The target is arsenate reductase from Rhodobacterales.

Target sequence: MIIYGLKTCDTCRKAAKALPGAVLRDVREAAVPQPILRAAHQQFGAALVNTRSTTWRTIPEDSRGGDPLELIAQYPAVMKRPLIDAGGTFYLGWGKDVQAALL

Starting antibody Fv, with heavy (H:) and light (L:) chains each numbered sequentially and target residues left unprefixed: VH: QVQLVESGGGSVQPGRSLRLSCEASGFTFSNYDMHWVRQPPGKGLEWVSSIEAVDGSTAYADSVKGRFTISRDNARNSLYLQMNSLRLEDTAFYYCAKDEYDDDDDVVYFDYWGQGTLVTVSS VL: QSVLTQPPSASGTPGQRVTISCSGSSSNSDIDSVYWYQQLPGTAPKLLIYRDDKRASGVPDRFSGSRSGTSASLAISGLRSEDEADYYCAAMDDDNAGPGVFGTGTKVTVL

Predicted complex (target, then binder):
């Protein structure tokens, strides 16, 4: 089980602590593999991109409408976190529904 | 200099409506989520509603859901709160707040607030 | 539902140090990163501290914040009469994805 997020993110740390054997992978240190991003985007669509992010605001407005996968590859911090890969089944965030499924 | 100026408060009877406005300046309004927070006189702060910058998604506190509607006009740098079916417990100062997102923690906080506009609901 | 609890009041004389606690409703859980707002009498809240211990622009260094385990703290050293205000902590709501929850508030009185 792999958790893609940030080591400084409170929610990501809560998820890692609650999921024994999960590995928290910091997306600023190592990018999410493109096959993983593609599968996550197919499942979550627009919800995969965090348009509230300060990083999102640094992207030129005419570049924000491009391919979300290329955008996340170039600007990892715009991906919503945590992205949890539980043996090929993906979860996004750490809400009640995700916790009910994984705990 | 960031400024947020609320208007449209006043005294009304229960069941009536008011529309609050917030005029923003000093930042790129269309880039930021905006919020309404209220404070009954002599009481604490209570989040009321939020509206996202990009997709216009809205959220509401349970106490106002179905009665209040948040909206924005990015061309006019304006935030609105339509308050219908007002109740005595809606009496409060209403503040417009600009958020800031902390990418490190994935949390939101309110870095600038307006001065507030008073809404009084009394029979 | 998460609640951030603060003492309802705190007081000191000019020059003293005053501390304000902020704690989550669950004694079993670490508290999230906290923010502090100052509300001077008759005015709107103003951001004072963000991300536990970072001072907002223009905030004097006699204001400091910290977080440890299940609680956070705001300290005011060298208390001045202009520090008489209500102080609110805020943090992310554990039960919701919303913008967070406010603490119960602390009125600081300068004697």
């Amino acid at each position: 089980m792999i958790i893609y997020g940030l080591k400084t993110c409170d929610t990501c740390r809560k998820a890692a602590k609650a999921l024994p054997g999960a590995v928290l992978r910091d997306v600023r240190e190592a990018a999410v593999p493109q096959p993983i991003l593609r599968a996550a985007h197919q499942q979550f669509g627009a919800a995969l991109v965090n348009t509230r992010s300060t990083t999102w605001r640094t992207i030129p407005e005419d570049s924000r409408g491009g391919d979300p996968l290329e955008l996340i590859a170039q600007y990892p911090a715009v991906m919503k976190r945590p992205l949890i890969d539980a043996g090929g089944t993906f979860y996004l965030g750490w809400g009640k529904d995700v916790q009910a499924a994984l705990l | 200099q960031v400024q947020l100026v609320e208007s449209g408060g006043g005294s009304v009877q229960p069941g009536r409506s008011l529309r609050l406005s917030c005029e923003a300046s000093g930042f790129t309004f269309s880039n930021y989520d905006m919020h309404w927070v209220r404070q009954p006189p002599g009481k604490g702060l209570e989040w009321v509603s939020s509206i996202e910058a990009v997709d216009g998604s809205t959220a509401y506190a349970d106490s106002v859901k179905g009665r209040f509607t948040i909206s924005r006009d990015n061309a006019r740098n304006s935030l609105y709160l339509q308050m219908n079916s007002l109740r005595l417990e809606d009496t409060a100062f209403y503040y417009c707040a600009k958020d800031e997102y902390d990418d490190d923690d994935d949390v939101v906080y309110f870095d600038y607030w307006g001065q507030g506009t008073l809404v009084t609901v009394s029979s | 539902q998460s609640v951030l609890t603060q003492p309802p009041s705190a007081s000191g004389t000019p020059g003293q140090r005053v501390t304000i606690s902020c704690s989550g409703s669950s004694s079993n859980s670490d508290i999230d990163s906290v923010y502090w707002y100052q509300q001077l009498p008759g005015t709107a809240p103003k951001l004072l501290i963000y991300r536990d211990d970072k001072r907002a622009s223009g905030v004097p260094d006699r204001f400091s914040g910290s977080r440890s385990g299940t609680s956070a703290s705001l300290a005011i050293s060298g208390l001045r009469s202009e520090d008489e205000a209500d102080y609110y902590c805020a943090a992310m709501d554990d039960d919701n994805a919303g913008p967070g929850v406010f603490g119960t508030g602390t009125k600081v009185t300068v004697l």

All structures and binding effects here are computed predictions, not measurements.

## Trial 1: H:V54I and H:Y101P

Problem: In the starting design, our first template, H:V54 rests against target T51, while H:Y101 in CDR-H3 hydrogen-bonds to N50 and lies against R52 and S53. Do H:V54I and H:Y101P strengthen or weaken the predicted complex?

Solution: They weaken it, and the variant cannot be placed reliably. Proline removes the tyrosine side chain and constrains the loop, a plausible cause, though isoleucine may contribute.

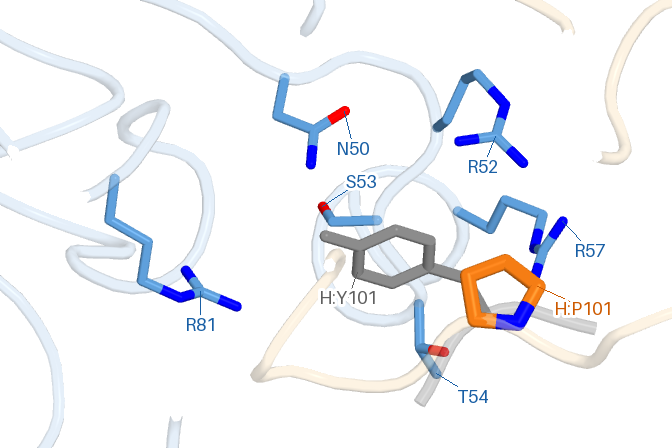
H:Y101P near target N50, R52 and S53, with the old side chain gray, the new one orange and target residues blue. Here and below, any dashes link polar atoms that lie close in one sampled model; the text follows the consensus of the predictions, so the two can differ.

## Trial 2: H:Y32H and H:D103Y

Problem: H:Y32 leans on target R57. H:D103 hydrogen-bonds to the S53–T55 stretch and, through its backbone, to R81. Would H:Y32H with H:D103Y make predicted binding worse or better?

Solution: Worse, with no dependable binding pose. Tyrosine probably cannot reproduce aspartate's compact hydrogen bonding, but the mutations are not separated.

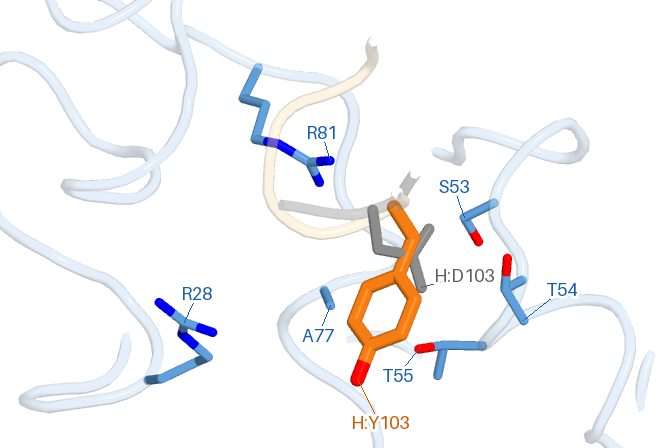
H:D103Y beside target S53, T54, T55 and R81.

## Trial 3: H:D103E

Problem: H:D103 reaches the backbone of target T54 and T55, at the start of a helix. Does H:D103E alone improve predicted binding, or is it a liability?

Solution: It's a liability, and the pose becomes uncertain. Glutamate keeps the charge but adds one methylene, so this site appears to need aspartate's exact reach.

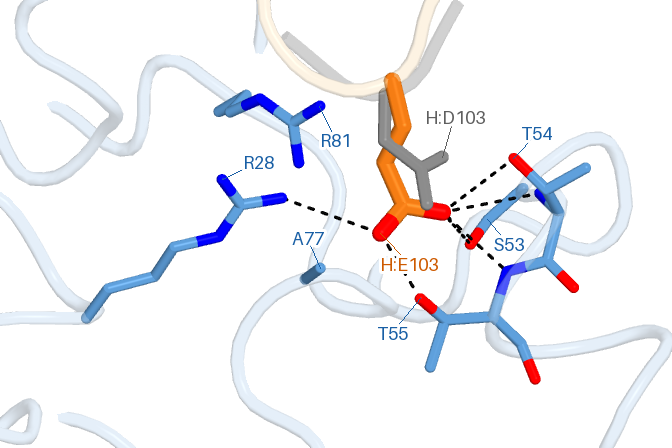
H:D103E beside target S53, T54 and T55.

## Trial 4: H:Y101S and L:D95R

Problem: H:Y101 covers the target's N50–S53 loop, and L:D95 in CDR-L3 forms a salt bridge with K96. Do H:Y101S and L:D95R reduce predicted affinity?

Solution: Yes, they reduce it, and no reliable pose emerges. Serine gives up the ring, and arginine puts positive charge where a lysine is the partner. Either could be responsible.

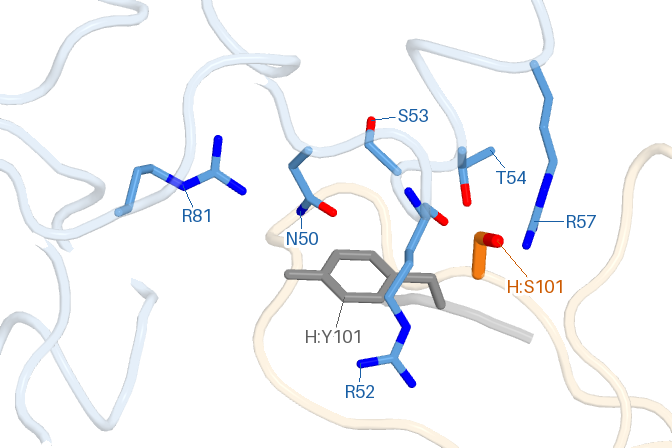
H:Y101S, overlaid on the earlier design's pose, near target N50, R52 and S53.

## Trial 5: H:D33Y

Problem: H:D33 in CDR-H1 forms a salt bridge with target R52. Is H:D33Y deleterious to predicted binding?

Solution: No, it is about neutral, and the template stays. The tyrosine settles against R52, as does H:V108. This packing may make up for the lost charge pair.

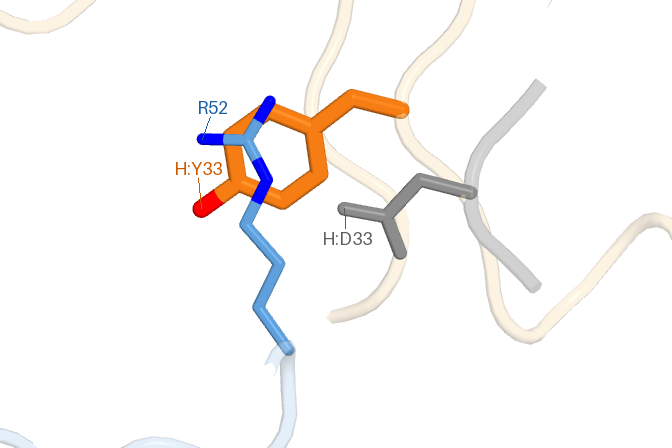
H:D33Y beside target R52.

## Trial 6: H:A53G and L:D94A

Problem: H:A53 in CDR-H2 has no consistent contact, while L:D94 pairs with target K14. Is predicted binding diminished by H:A53G with L:D94A?

Solution: No, it is essentially undiminished, and the template stays. Neither new residue steadily touches the target, which suggests that this salt bridge contributes little.

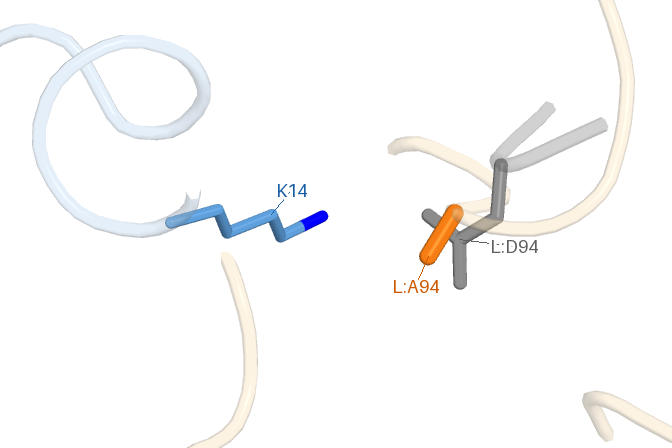
L:D94A near target K14.

## Trial 7: H:E100A

Problem: H:E100 in CDR-H3 forms a salt bridge with R57 on a target helix. Does H:E100A strengthen or weaken the modelled complex?

Solution: It weakens it, leaving the binder's placement in doubt. Alanine cannot pair with arginine, so this salt bridge seems to matter more than the one to K14.

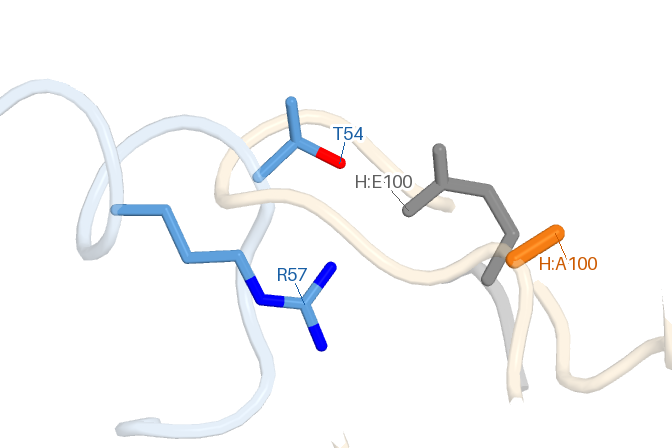
H:E100A, overlaid on the earlier design's pose, near target T54 and R57.

## Trial 8: H:D105T and L:N96D

Problem: H:D105 sits close to target D10, which is also negative. L:N96 makes no lasting contact. Would H:D105T with L:N96D make predicted binding worse or better?

Solution: Better, and both enter the template. H:T105 forms a backbone-to-backbone hydrogen bond with D10, while L:D96 stays out of steady contact. Relief of charge repulsion is the likely reason, though neither mutation is tested alone.

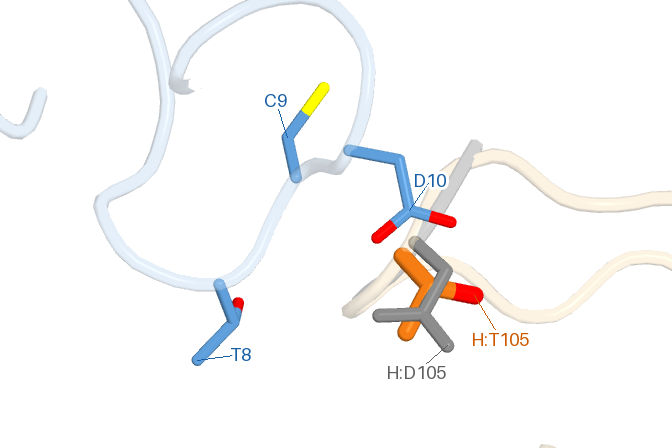
H:D105T beside target T8, C9 and D10.

## Trial 9: H:D103L and H:V108Y

Problem: H:D103 hydrogen-bonds to target S53, T54 and T55, and H:V108 only grazes R52. Do H:D103L and H:V108Y improve predicted binding, or are they a liability?

Solution: They are a severe liability, with no trustworthy pose. Leucine resembles aspartate in shape, but its side chain cannot accept hydrogen bonds. Added bulk at H:108 may also hurt.

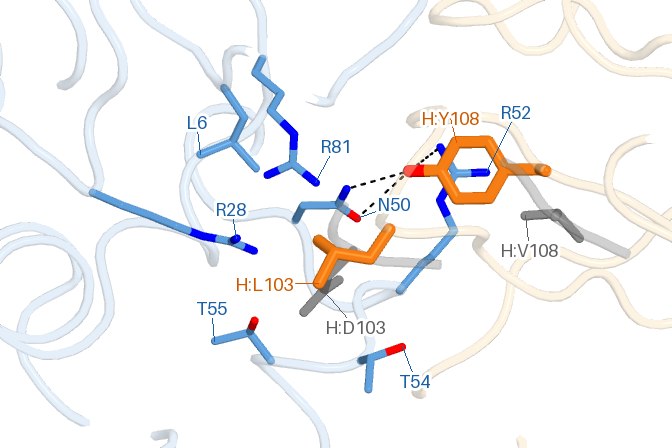
H:D103L and H:V108Y near target R52, T54, T55 and R81.

## Trial 10: H:E100K and H:D103A

Problem: H:E100 pairs with target R57, and H:D103 grips S53–T55. Do H:E100K and H:D103A reduce predicted affinity?

Solution: Yes, sharply, and the pose is unresolved. Lysine would repel R57, and alanine has no polar side chain. Both positions are sensitive to single mutations, so both probably contribute.

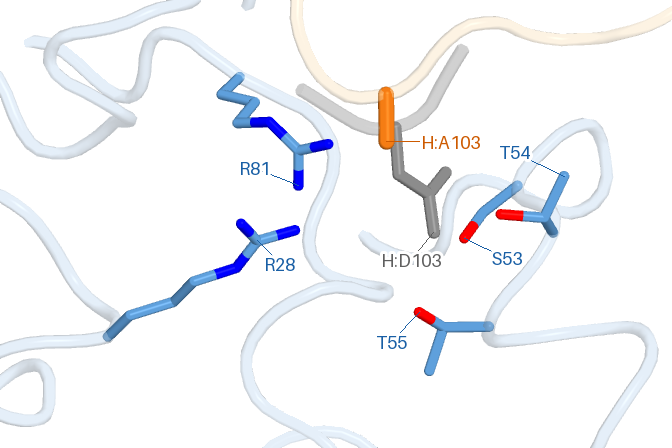
H:D103A, overlaid on the earlier design's pose, near target S53, T54 and T55.

## Trial 11: H:Y101Q and H:T105R

Problem: H:Y101 hydrogen-bonds to target N50 and packs against R52 and S53, while H:T105 meets the D10 backbone. Is H:Y101Q with H:T105R deleterious to predicted binding?

Solution: Yes, deleterious. H:R105 keeps the backbone bond and touches T8. H:Q101 still packs but loses the bond to N50, and H:D103 loses its bond to S53. These losses point toward H:Y101Q without isolating it.

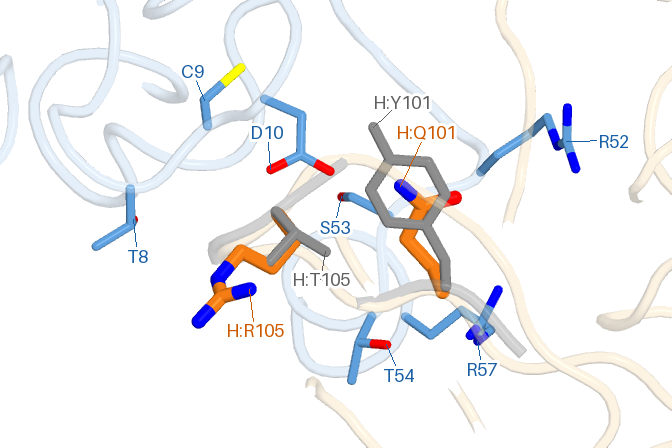
H:Y101Q and H:T105R near target T8, D10, R52 and S53.

## Trial 12: H:Y32V and H:D103W

Problem: H:Y32 lies against target R57, and H:D103 sits at S53–T55. Is predicted binding diminished in the variant with H:Y32V and H:D103W?

Solution: Yes, greatly diminished, and no convincing pose is found. Tryptophan is probably too bulky for this small polar site, and valine may cover R57 less well than a ring.

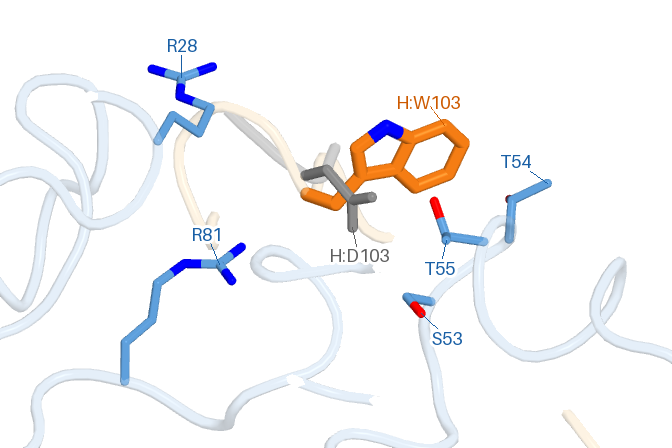
H:D103W beside target S53, T54, T55 and R81.

## Trial 13: H:N31L and L:M92Q

Problem: H:N31 in CDR-H1 hydrogen-bonds to target R57 through its backbone. L:M92 in CDR-L3 has no regular contact. Do H:N31L and L:M92Q strengthen or weaken the predicted complex?

Solution: They strengthen it, and both are carried forward. H:L31 keeps the backbone bond and packs against R57 and R64, although H:D106 loses packing against R81. Leucine plausibly suits the arginines' hydrocarbon stems. L:Q92 makes no steady contact here, but its share is unknown.

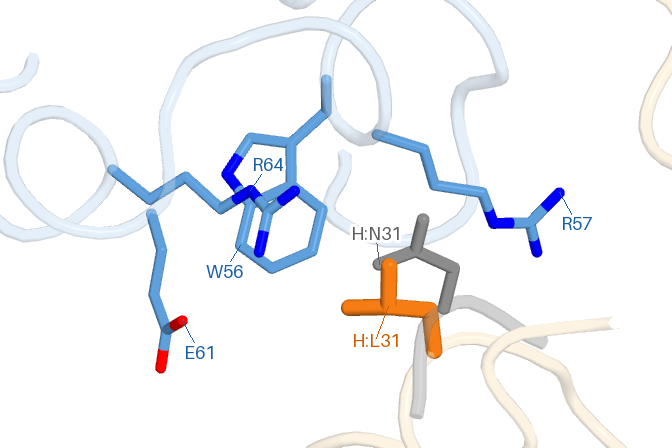
H:N31L near target R57 and R64.

## Trial 14: H:Y101R

Problem: H:Y101 contacts target N50, R52 and S53, and its backbone bonds to T54. Would H:Y101R make predicted binding worse or better?

Solution: Much worse. The arginine keeps the T54 bond but brings like charge against R52 and loses N50 and S53. H:E52 gains a salt bridge to target R52, while the H:D99–R57 and H:D103–S53 links disappear. Repulsion probably compounds the loss of tyrosine's fit.

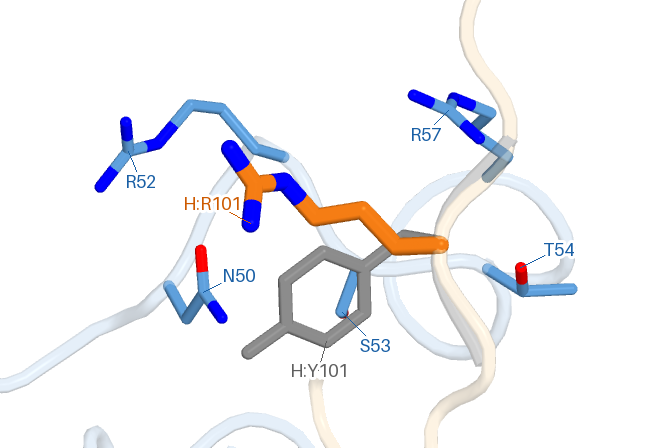
H:Y101R near target N50, R52, S53 and T54.

## Trial 15: L:D32R

Problem: L:D32 in CDR-L1 forms a salt bridge with target K14 but lies near the like-charged D10. Does L:D32R improve predicted binding, or is it a liability?

Solution: It improves it and joins the template. The arginine only brushes D10, but H:V107 now packs against D10, L:N28 packs against K14, and the L:S27 backbone bonds to K17. Removing the repulsion may let these loops settle closer.

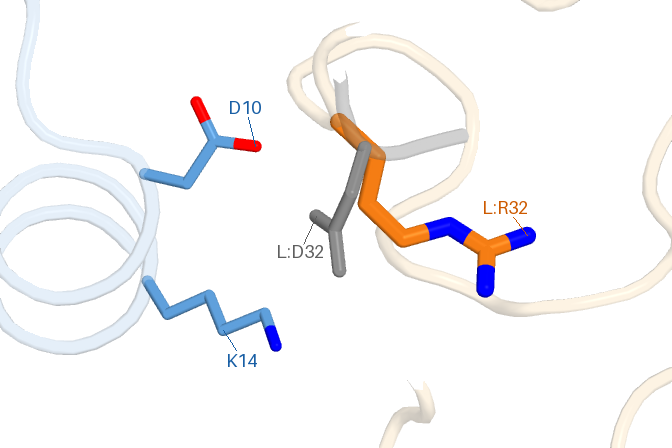
L:D32R near target D10 and K14.

## Trial 16: H:D106M

Problem: H:D106 in CDR-H3 touches target C9 and forms a salt bridge with R81. Does H:D106M reduce predicted affinity?

Solution: Yes, by a large margin. Methionine packs against both residues but cannot pair with the charge, and the H:D99–R52 salt bridge also goes. Packing seems a poor substitute for an acid here.

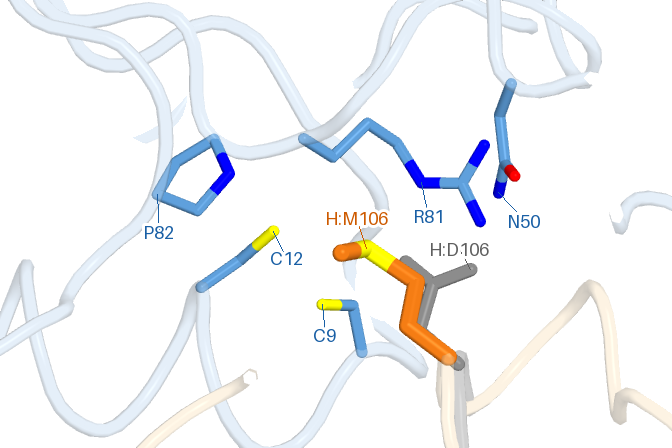
H:D106M near target C9 and R81.

## Trial 17: H:Y32F and H:D99E

Problem: H:Y32 rests on target R57, and H:D99 pairs with R52. Is H:Y32F with H:D99E deleterious to predicted binding?

Solution: Yes, deleterious. Both contacts survive, but H:L31 loses its bond to R57, and L:S27 and L:N28 let go of K17 and K14. The longer acid may shift the binder, though the local contacts do not explain the result.

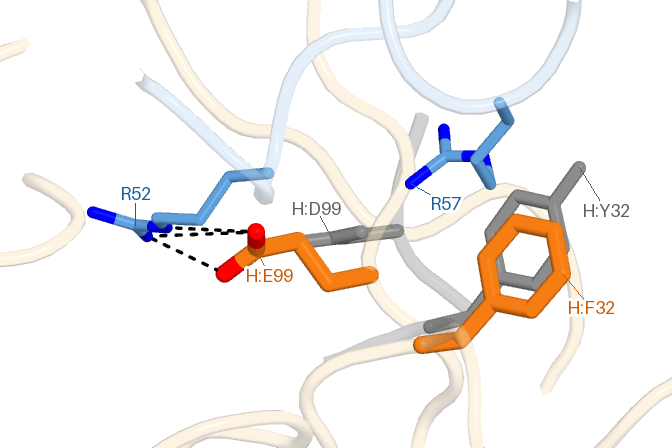
H:D99E and H:Y32F beside target R52 and R57.

## Trial 18: H:Y32F and H:T58K

Problem: H:Y32 again packs against target R57, while H:T58 in CDR-H2 has no stable contact. Is predicted binding diminished by H:Y32F with H:T58K?

Solution: No, it is about the same, and the template stays. H:F32 keeps the packing, and H:K58 makes no steady contact. The hydroxyl seems dispensable, making H:D99E the likelier cause of the loss in trial 17.

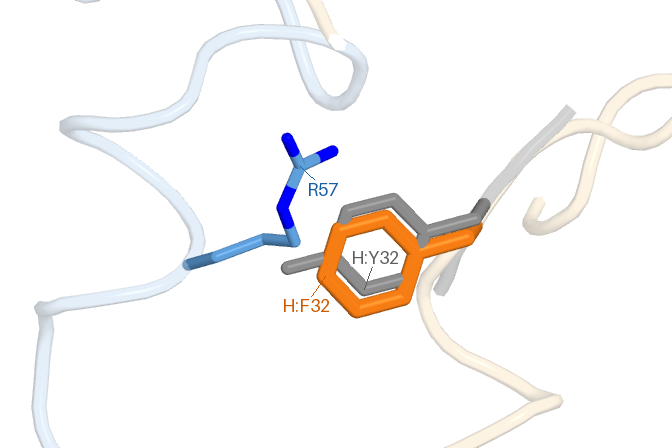
H:Y32F beside target R57.

## What the target wants

The best design is the template from trial 15, carrying H:N31L, H:D105T, L:D32R, L:M92Q and L:N96D. It is predicted to bind far better than the starting design, with moderate confidence in its interface.

Final sequence: VH: QVQLVESGGGSVQPGRSLRLSCEASGFTFSLYDMHWVRQPPGKGLEWVSSIEAVDGSTAYADSVKGRFTISRDNARNSLYLQMNSLRLEDTAFYYCAKDEYDDDTDVVYFDYWGQGTLVTVSS VL: QSVLTQPPSASGTPGQRVTISCSGSSSNSDIRSVYWYQQLPGTAPKLLIYRDDKRASGVPDRFSGSRSGTSASLAISGLRSEDEADYYCAAQDDDDAGPGVFGTGTKVTVL

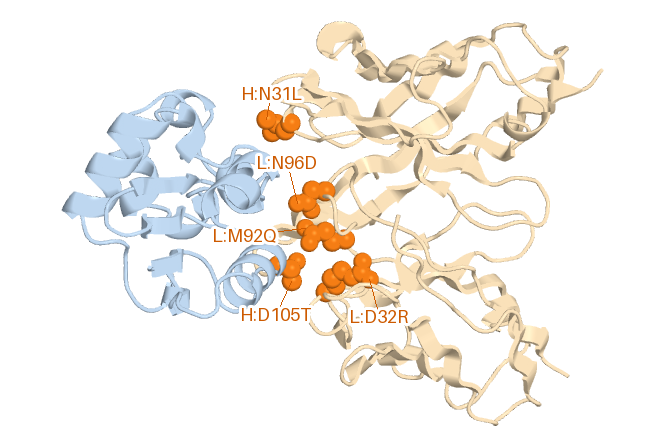
The final complex, with the target pale blue, the binder pale orange and side chains that differ from the start as orange spheres.

The predictions favor a CDR-H3 with precisely placed acids: H:D99 for target R52, H:E100 for R57, H:D103 for S53–T55 and H:D106 for R81. H:D104, never mutated, also pairs with R28. Tyrosine is favored at H:101, across N50–S53. Every variant that replaces H:Y101 or H:D103 fares worse.

Around R57 and R64, the predictions favor packing, with leucine at H:31 and tyrosine or phenylalanine at H:32. Near D10 they favor removing acids, as with H:T105 and L:R32. The light chain lines this helix in the final model, where L:D30 pairs with K17, L:I31 packs against R13 and K14, L:S33 bonds to D10, and L:Q92 bonds to T11 and K14. The salt bridges from H:D33 and L:D94 appear replaceable.

The predictions argue against negative charge beside D10, positive charge at H:101, uncharged replacements at H:100 or H:106, and lengthening the acid at H:103 or, probably, H:99.